The target is ApaG, a protein from Cytophagales annotated as a Co2+/Mg2+ efflux protein. The site spans several beta strands and their neighboring loops, where aromatic and aliphatic side chains lie among polar and charged ones.

Target sequence: MTEAYSNGFLITVDTTHLPEFELNPPYKHFFSYQITIKNLSNQPGQLVSRFWEIIDGVGSKETVKGLGVVGQQPVIESGNSFTYTSGCPLVSSIGKMSGHYVFLNLEDQSTFKVEIPAFELIPAYHLN

The binder is a nanobody with this starting sequence: DVQLVESGGGLVQPGGSLRLSCAASGRTLSTHNVGWFRQAPGKEREFIGAIMRVRGFTYYALSEKGRFTISRDNSKNTLYLQMNSLRPEDTAVYYCAATGGPLISSGRVDYWGQGTLVTVSS

A model of the two together, with the target as the first chain:
Amino acid sequence: MTEAYSNGFLITVDTTHLPEFELNPPYKHFFSYQITIKNLSNQPGQLVSRFWEIIDGVGSKETVKGLGVVGQQPVIESGNSFTYTSGCPLVSSIGKMSGHYVFLNLEDQSTFKVEIPAFELIPAYHLN
Amino acid sequence: DVQLVESGGGLVQPGGSLRLSCAASGRTLSTHNVGWFRQAPGKEREFIGAIMRVRGFTYYALSEKGRFTISRDNSKNTLYLQMNSLRPEDTAVYYCAATGGPLISSGRVDYWGQGTLVTVSS
Repeated sequence: MTEAYSNGFLITVDTTHLPEFELNPPYKHFFSYQITIKNLSNQPGQLVSRFWEIIDGVGSKETVKGLGVVGQQPVIESGNSFTYTSGCPLVSSIGKMSGHYVFLNLEDQSTFKVEIPAFELIPAYHLN
Repeated sequence: DVQLVESGGGLVQPGGSLRLSCAASGRTLSTHNVGWFRQAPGKEREFIGAIMRVRGFTYYALSEKGRFTISRDNSKNTLYLQMNSLRPEDTAVYYCAATGGPLISSGRVDYWGQGTLVTVSS
């Protein structure tokens, strides 16, 4: 579990290795990651877009940009949370993700970034 | 308001092939992860495989051993399941499923189709 706080929002990440699935080549390892986004500010915010950087072992770096998360652009009221799960395939058994969300402050229409903490994608058998 | 309608099921001999289709409503394929489950008589729904919307990769339950292939056609808003080398134990109702997160178990499915029956028998 990894956390980061920025601009009034707390991001919590929990990852799970999913060894029971076979992926299309060249991918060999599938991980899920659960993100909890908690609004600790005094104003409502709407998640507009995401940016991810994915590092696959020692090999490649990939970026992912898109609107929303899991097909949604949730409005998160003050004190509330939004939780979602998504997945990341890797060629290597170990990887790393990091990035940010872009939010819209619904009170003043400004935009701001919310940091996603860097987290590792590691199978349970590597963790003791 | 998400609707999924499967078709293409029927009777097939062992060793045969079938392609199932799942017609999705609206923008389902652009907003959801989609995949296939099946339910044999007296058993629980079993995950077959899925496509993740982001990065577009496919993944399958290991029990399929490469016999099944999932694909989609975004212009027709349709998901496909190509089944080859069919066996009597593949007899089941096949369901299309959609959700916002990864499809890994029936407990995480937001929308189900009505199912299409596949019977593998000589």

Residues are numbered sequentially along each chain, not by an antibody scheme. All structures and binding outcomes here are computed, and none has been measured. Each round makes one mutation in the template, the best binder so far.

## Round 1: Arg108 to Gln

Arg108 to Gln, placed in the template's CDR3, is predicted to be highly unfavorable to binding. The arginine only grazes target Thr85, and glutamine finds no lasting partner, while binder Arg55 gains a hydrogen bond to target Tyr27. These contacts do not explain so large a loss.

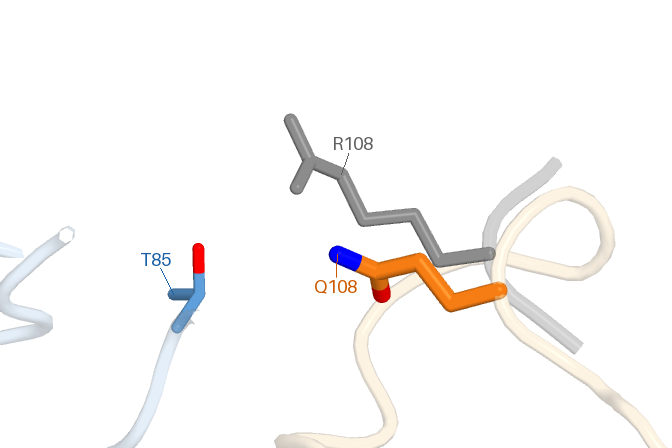
Arg108 to Gln beside target Thr85, with the old side chain gray, the new one orange and the target blue. The close-ups each come from a single predicted structure, whose polar contacts are dashed; the text follows the consensus of the predictions, so the two can differ.

## Round 2: Arg55 to Ile

For Arg55 to Ile, in CDR2, the model expects binding to fall sharply. Arginine lies against target Ile54, Val64 and Pro89 and forms a salt bridge with Glu62. Isoleucine reaches only target Tyr27 and Pro89, probably lacking the length and charge to serve this mixed patch.

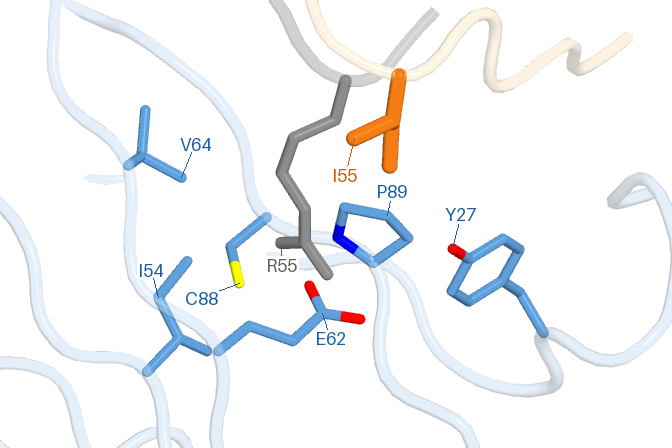
Arg55 to Ile, with target Tyr27, Ile54, Glu62, Val64 and Pro89.

## Round 3: Arg55 to Val

According to the prediction, Arg55 to Val makes the binder worse at holding the target. The short valine gives up the salt bridge and all of arginine's packing, which likely accounts for the decline. The contacts do not show why it suffers less than isoleucine.

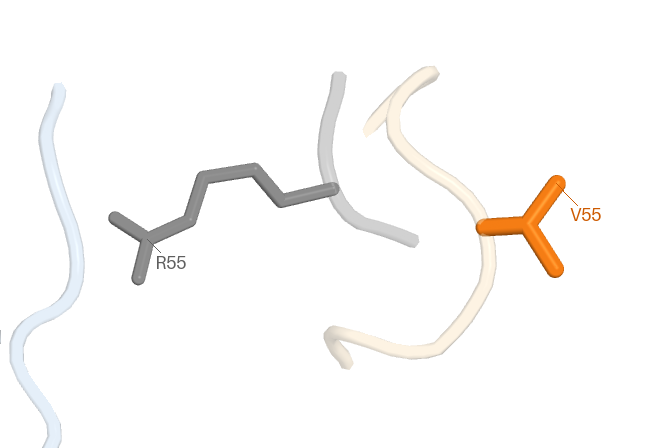
Arg55 to Val, with the old binder laid onto the new pose and no target residue close enough to draw.

## Round 4: Gly101 to Phe

Per the model, Gly101 to Phe probably lowers affinity greatly. This CDR3 glycine just brushes target Thr85, and the mutant cannot be placed reliably on the target. A bulky ring may not fit, or the loop may need glycine's backbone freedom.

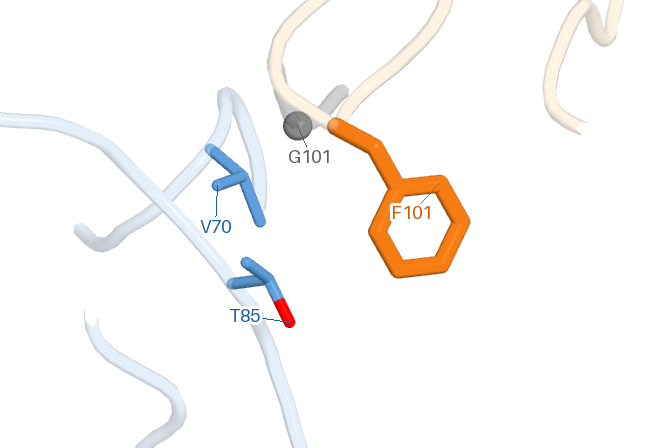
Gly101 to Phe, with target Val70 and Thr85.

## Round 5: Ile104 to Thr

The predicted effect of Ile104 to Thr, in CDR3, is to weaken binding. Both side chains rest on target Phe21, but in the mutant, binder Arg55 loses its packing against target Ile54 and Val64. The cost may therefore arise away from the mutation.

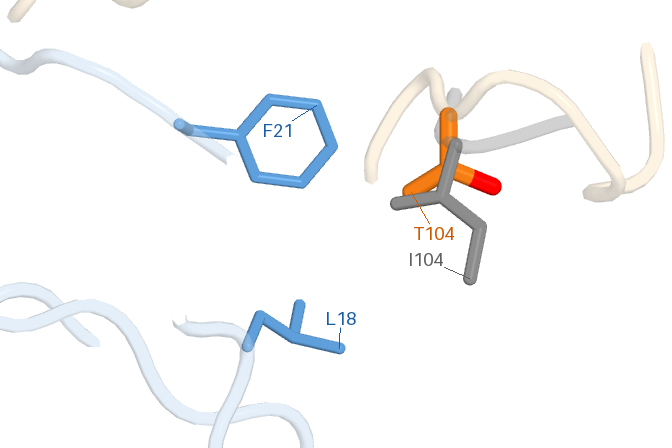
Ile104 to Thr, with target Leu18 and Phe21.

## Round 6: Phe57 to Tyr

In the model, Phe57 to Tyr seems unfavorable to binding in this template. The CDR2 ring stays among target Leu23, Tyr27, Phe30 and Pro89, and the new hydroxyl hydrogen bonds to the backbone of Gly87. Binder Leu62 also gains a backbone hydrogen bond with target Glu20. These gains leave the decline unexplained.

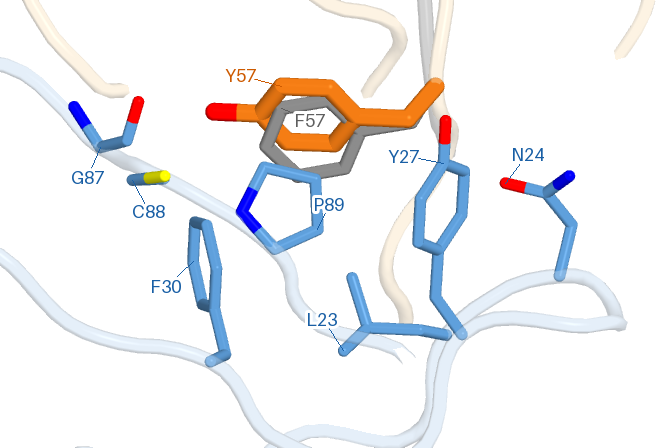
Phe57 to Tyr, with target Leu23, Tyr27, Phe30, Gly87 and Pro89.

## Round 7: Phe57 to Val

With Phe57 to Val, binding is expected to fall. Valine keeps target Tyr27 and Pro89 but loses Leu23 and Phe30. Binder Met52 now meets target Phe30 and Pro89, though this apparently cannot replace a ring that spans the hydrophobic patch.

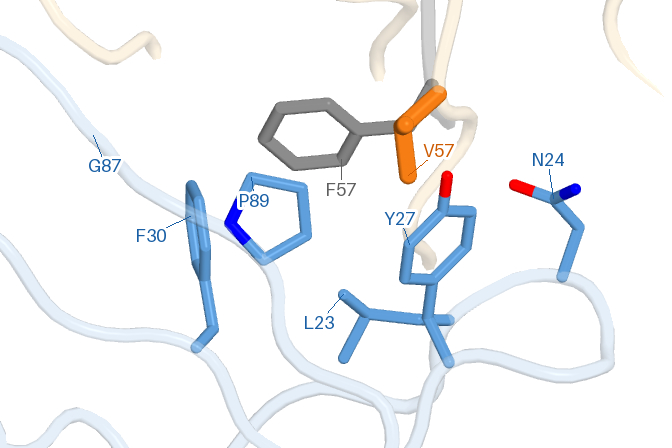
Phe57 to Val, with target Leu23, Tyr27, Phe30 and Pro89.

## Round 8: Pro102 to Leu

According to the prediction, Pro102 to Leu makes the binder better at holding the target. The CDR3 proline touches target Thr85 and Ser86, and leucine extends this to Phe30, Ser32 and Gly87. Binder Met52 also gains target Phe30.

The broader packing seems to outweigh losses elsewhere, as binder Arg55 leaves target Ile54 and Val64 and binder Tyr59 leaves target Leu23. This mutant becomes the template.

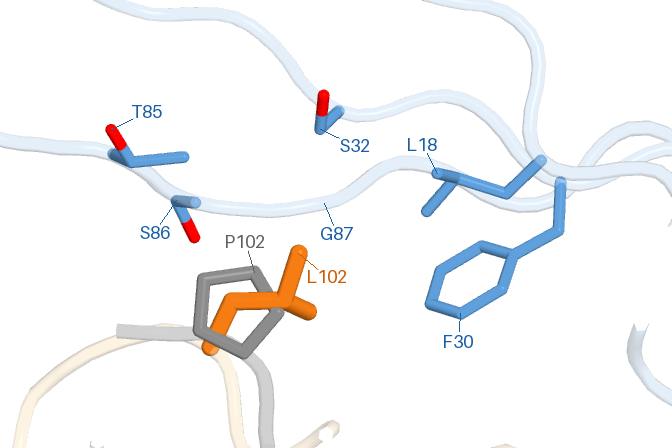
Pro102 to Leu, with target Phe30, Ser32, Thr85, Ser86 and Gly87.

## Round 9: Arg108 to Trp

Per the model, Arg108 to Trp probably lowers affinity. Arginine has no persistent target contact in this template, whereas tryptophan leans on target Thr85. Since glutamine also fares poorly, arginine may contribute indirectly, through its charge or the shape of CDR3.

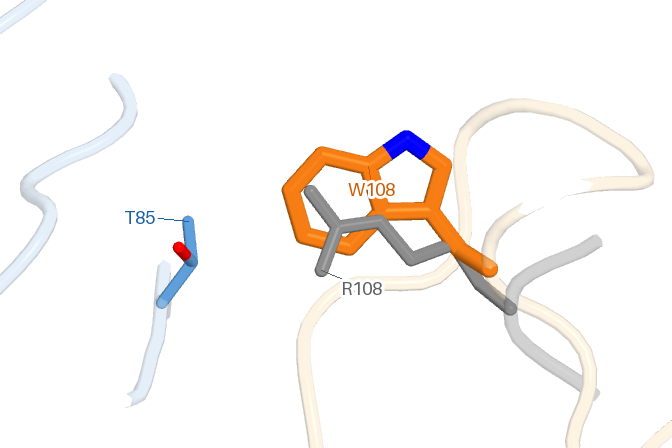
Arg108 to Trp, with target Thr85.

## Round 10: Thr58 to His

Thr58 to His, in CDR2, leaves predicted binding about as it is. Histidine preserves threonine's packing and hydrogen bonds with target Asn24. Much of that bonding uses the binder's backbone, which may explain the tolerance.

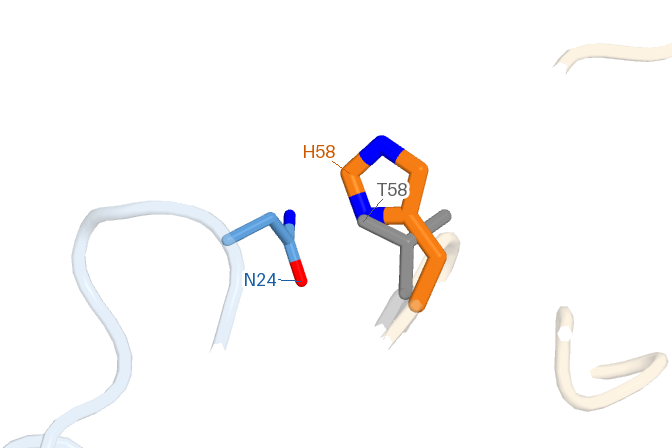
Thr58 to His, with target Asn24.

## Round 11: Thr58 to Ser

Placed in the template, Thr58 to Ser seems inconsequential for modelled binding. Serine loses the packing and side-chain hydrogen bond with target Asn24 but keeps the backbone bonds, while binder Arg55 regains target Ile54. The backbone again appears to matter most, and the template retains threonine.

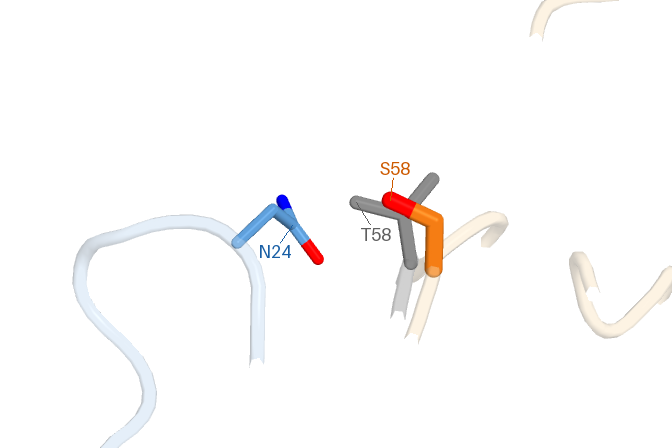
Thr58 to Ser, with target Asn24.

## Round 12: Thr58 to Asp

For Thr58 to Asp, the model expects binding to fall steeply. No trustworthy pose emerges, so the fate of the bonds to target Asn24 is unknown. Given that histidine and serine are tolerated, the negative charge may be responsible, perhaps because this stretch of the target carries Glu20 and Glu22.

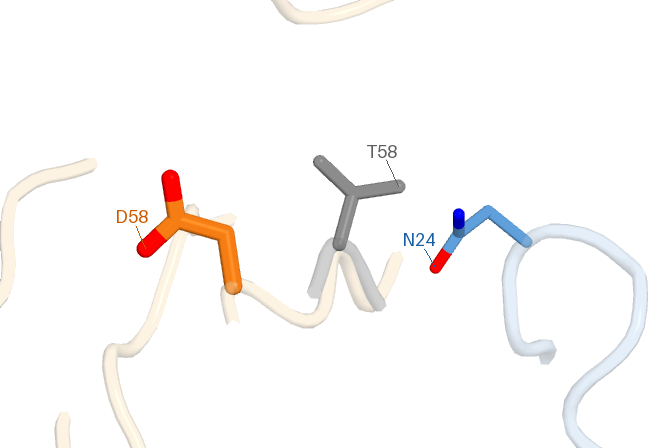
Thr58 to Asp, with the variant laid onto the earlier design's pose beside target Asn24.

## Round 13: Arg55 to Ile

With Leu102 present, Arg55 to Ile is predicted to make the binder no better or worse at holding the target. Isoleucine keeps target Pro89 but loses the packing and salt bridge with Glu62. Unlike in round 2, the template's arginine already lacks target Ile54 and Val64, so there may be less to lose. Arg55 stays.

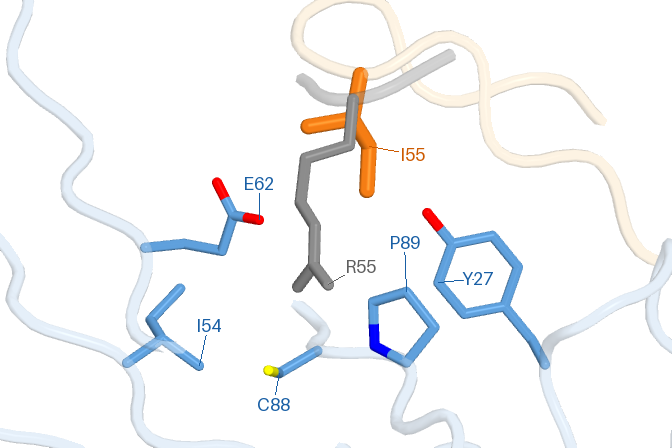
Arg55 to Ile, with target Tyr27, Ile54, Glu62 and Pro89.

## Round 14: Leu102 to Ala

Per the model, Leu102 to Ala probably reduces affinity. Alanine forms a backbone hydrogen bond with target Thr85, but its packing shrinks to Ser86 alone. This supports the idea that leucine's value lies in its reach toward target Phe30 and Ser32.

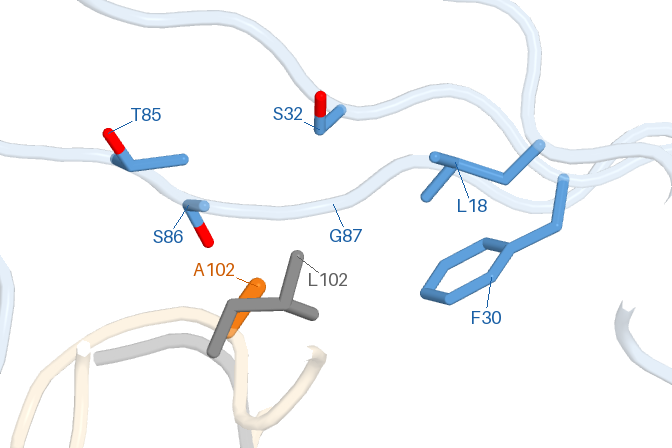
Leu102 to Ala, with target Phe30, Ser32, Thr85, Ser86 and Gly87.

## Round 15: Phe57 to Tyr

In the Leu102 template, the predicted effect of Phe57 to Tyr is to strengthen binding. As in round 6, the ring keeps its neighbors and the hydroxyl bonds to the backbone of target Gly87. This time binder Arg55 recovers target Ile54 and Val64, and binder Tyr59 recovers target Leu23, although binder Met52 leaves target Phe30.

Tyrosine may help here because it restores contacts lost when Leu102 arrived. The double mutant becomes the template.

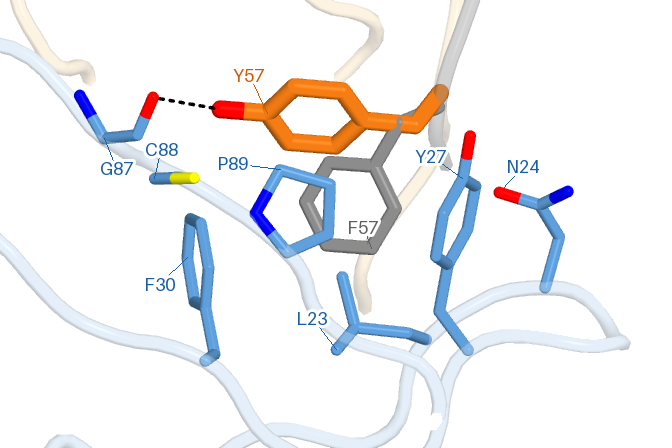
Phe57 to Tyr, with target Leu23, Tyr27, Phe30, Gly87 and Pro89.

## Round 16: Arg55 to Gln

Arg55 to Gln appears highly unfavorable to computed binding. Arginine now lies along target Ile54, Glu62, Val64 and Pro89, with a salt bridge to Glu62 and a hydrogen bond to the Pro89 backbone. Glutamine manages only a hydrogen bond to target Glu62, and binder Val54 loses target Val64. A polar tip alone seems a poor substitute.

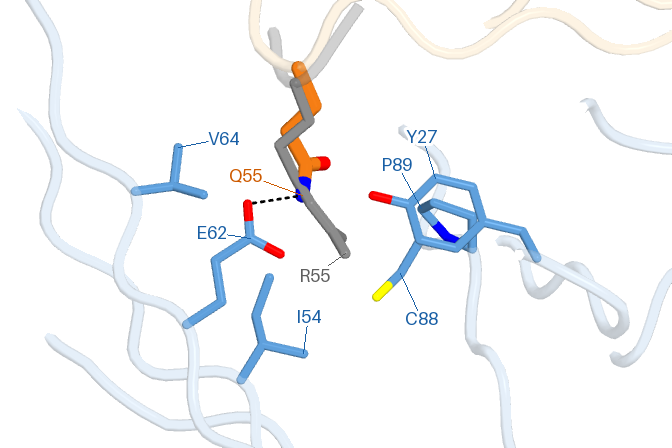
Arg55 to Gln, with target Ile54, Glu62, Val64 and Pro89.

## Round 17: Arg53 to Ile

For Arg53 to Ile, in CDR2, the model expects a large drop in binding. The mutation removes a positive charge near target Arg50, which might seem helpful. However, isoleucine makes no stable contact, and binder Arg55 loses its packing on target Glu62. Arg53 may help position the loop, though the contacts hardly explain the size of the drop.

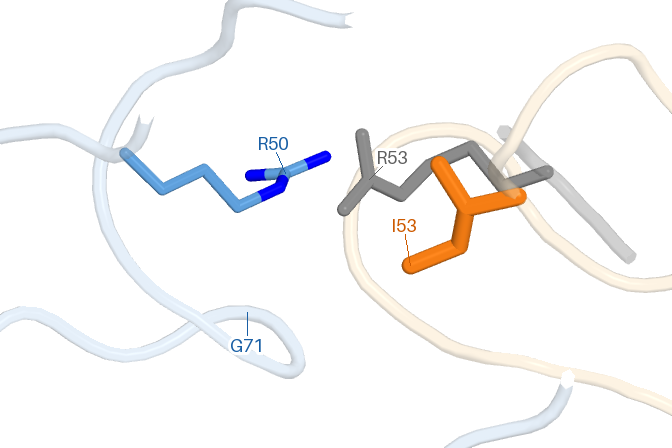
Arg53 to Ile, with target Arg50 and Gly71.

## Round 18: Ile104 to Thr

According to the prediction, Ile104 to Thr now leaves the binder about equally able to hold the target. Threonine again keeps target Phe21, but binder Arg55 retains its contacts, which may explain the difference from round 5. The template keeps isoleucine.

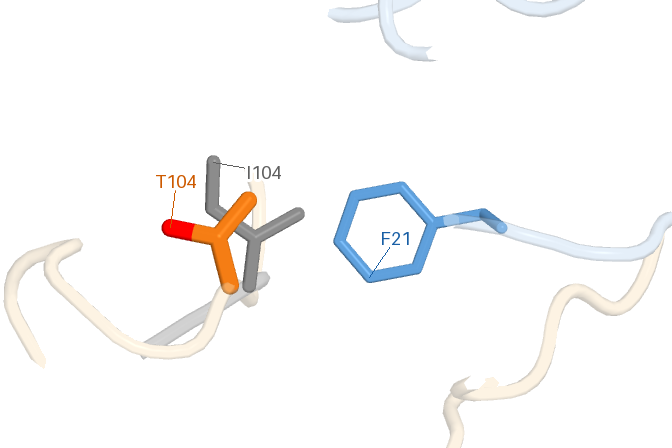
Ile104 to Thr, with target Phe21.

## What the target wants

The best design carries Pro102 to Leu and Phe57 to Tyr, and is predicted to bind far better than the starting nanobody.

Final sequence: DVQLVESGGGLVQPGGSLRLSCAASGRTLSTHNVGWFRQAPGKEREFIGAIMRVRGYTYYALSEKGRFTISRDNSKNTLYLQMNSLRPEDTAVYYCAATGGLLISSGRVDYWGQGTLVTVSS

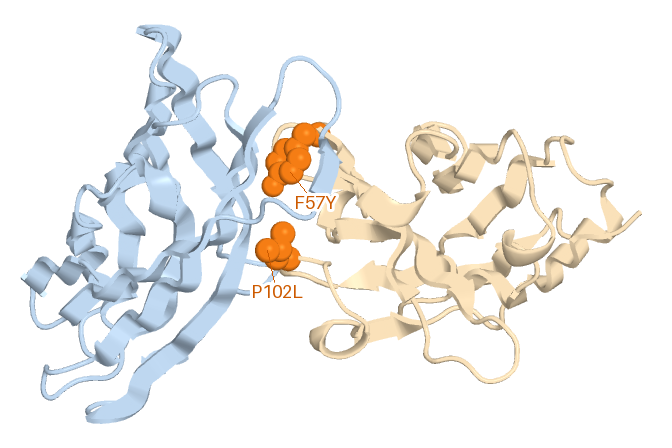
The final complex, with the target pale blue, the binder pale orange and the changed side chains, Tyr57 and Leu102, as orange spheres.

The predictions favor broad packing around target Phe30. Binder position 102 does best with leucine, which reaches farther than proline or alanine. Position 57 calls for an aromatic ring, with tyrosine preferred only once Leu102 is present. At binder position 55, arginine combines a charge for target Glu62 with the length to reach Ile54 and Val64, and its advantage appears when that packing is intact.

Along the target segment from Glu20 to Asn24, binder Thr58, Tyr60 and Leu62 supply backbone hydrogen bonds, while binder Phe47, Tyr59, Leu62 and Ile104 gather around target Phe21. Binder position 58 accepts histidine or serine, and position 104 accepts threonine in the final template.

In the binder, the predictions argue against aspartate at 58, a bulky ring at 101, small side chains at 57 or 102, and shorter replacements for a well-packed Arg55. They also favor keeping Arg53 and Arg108, even though neither shows a clearly helpful contact with the target.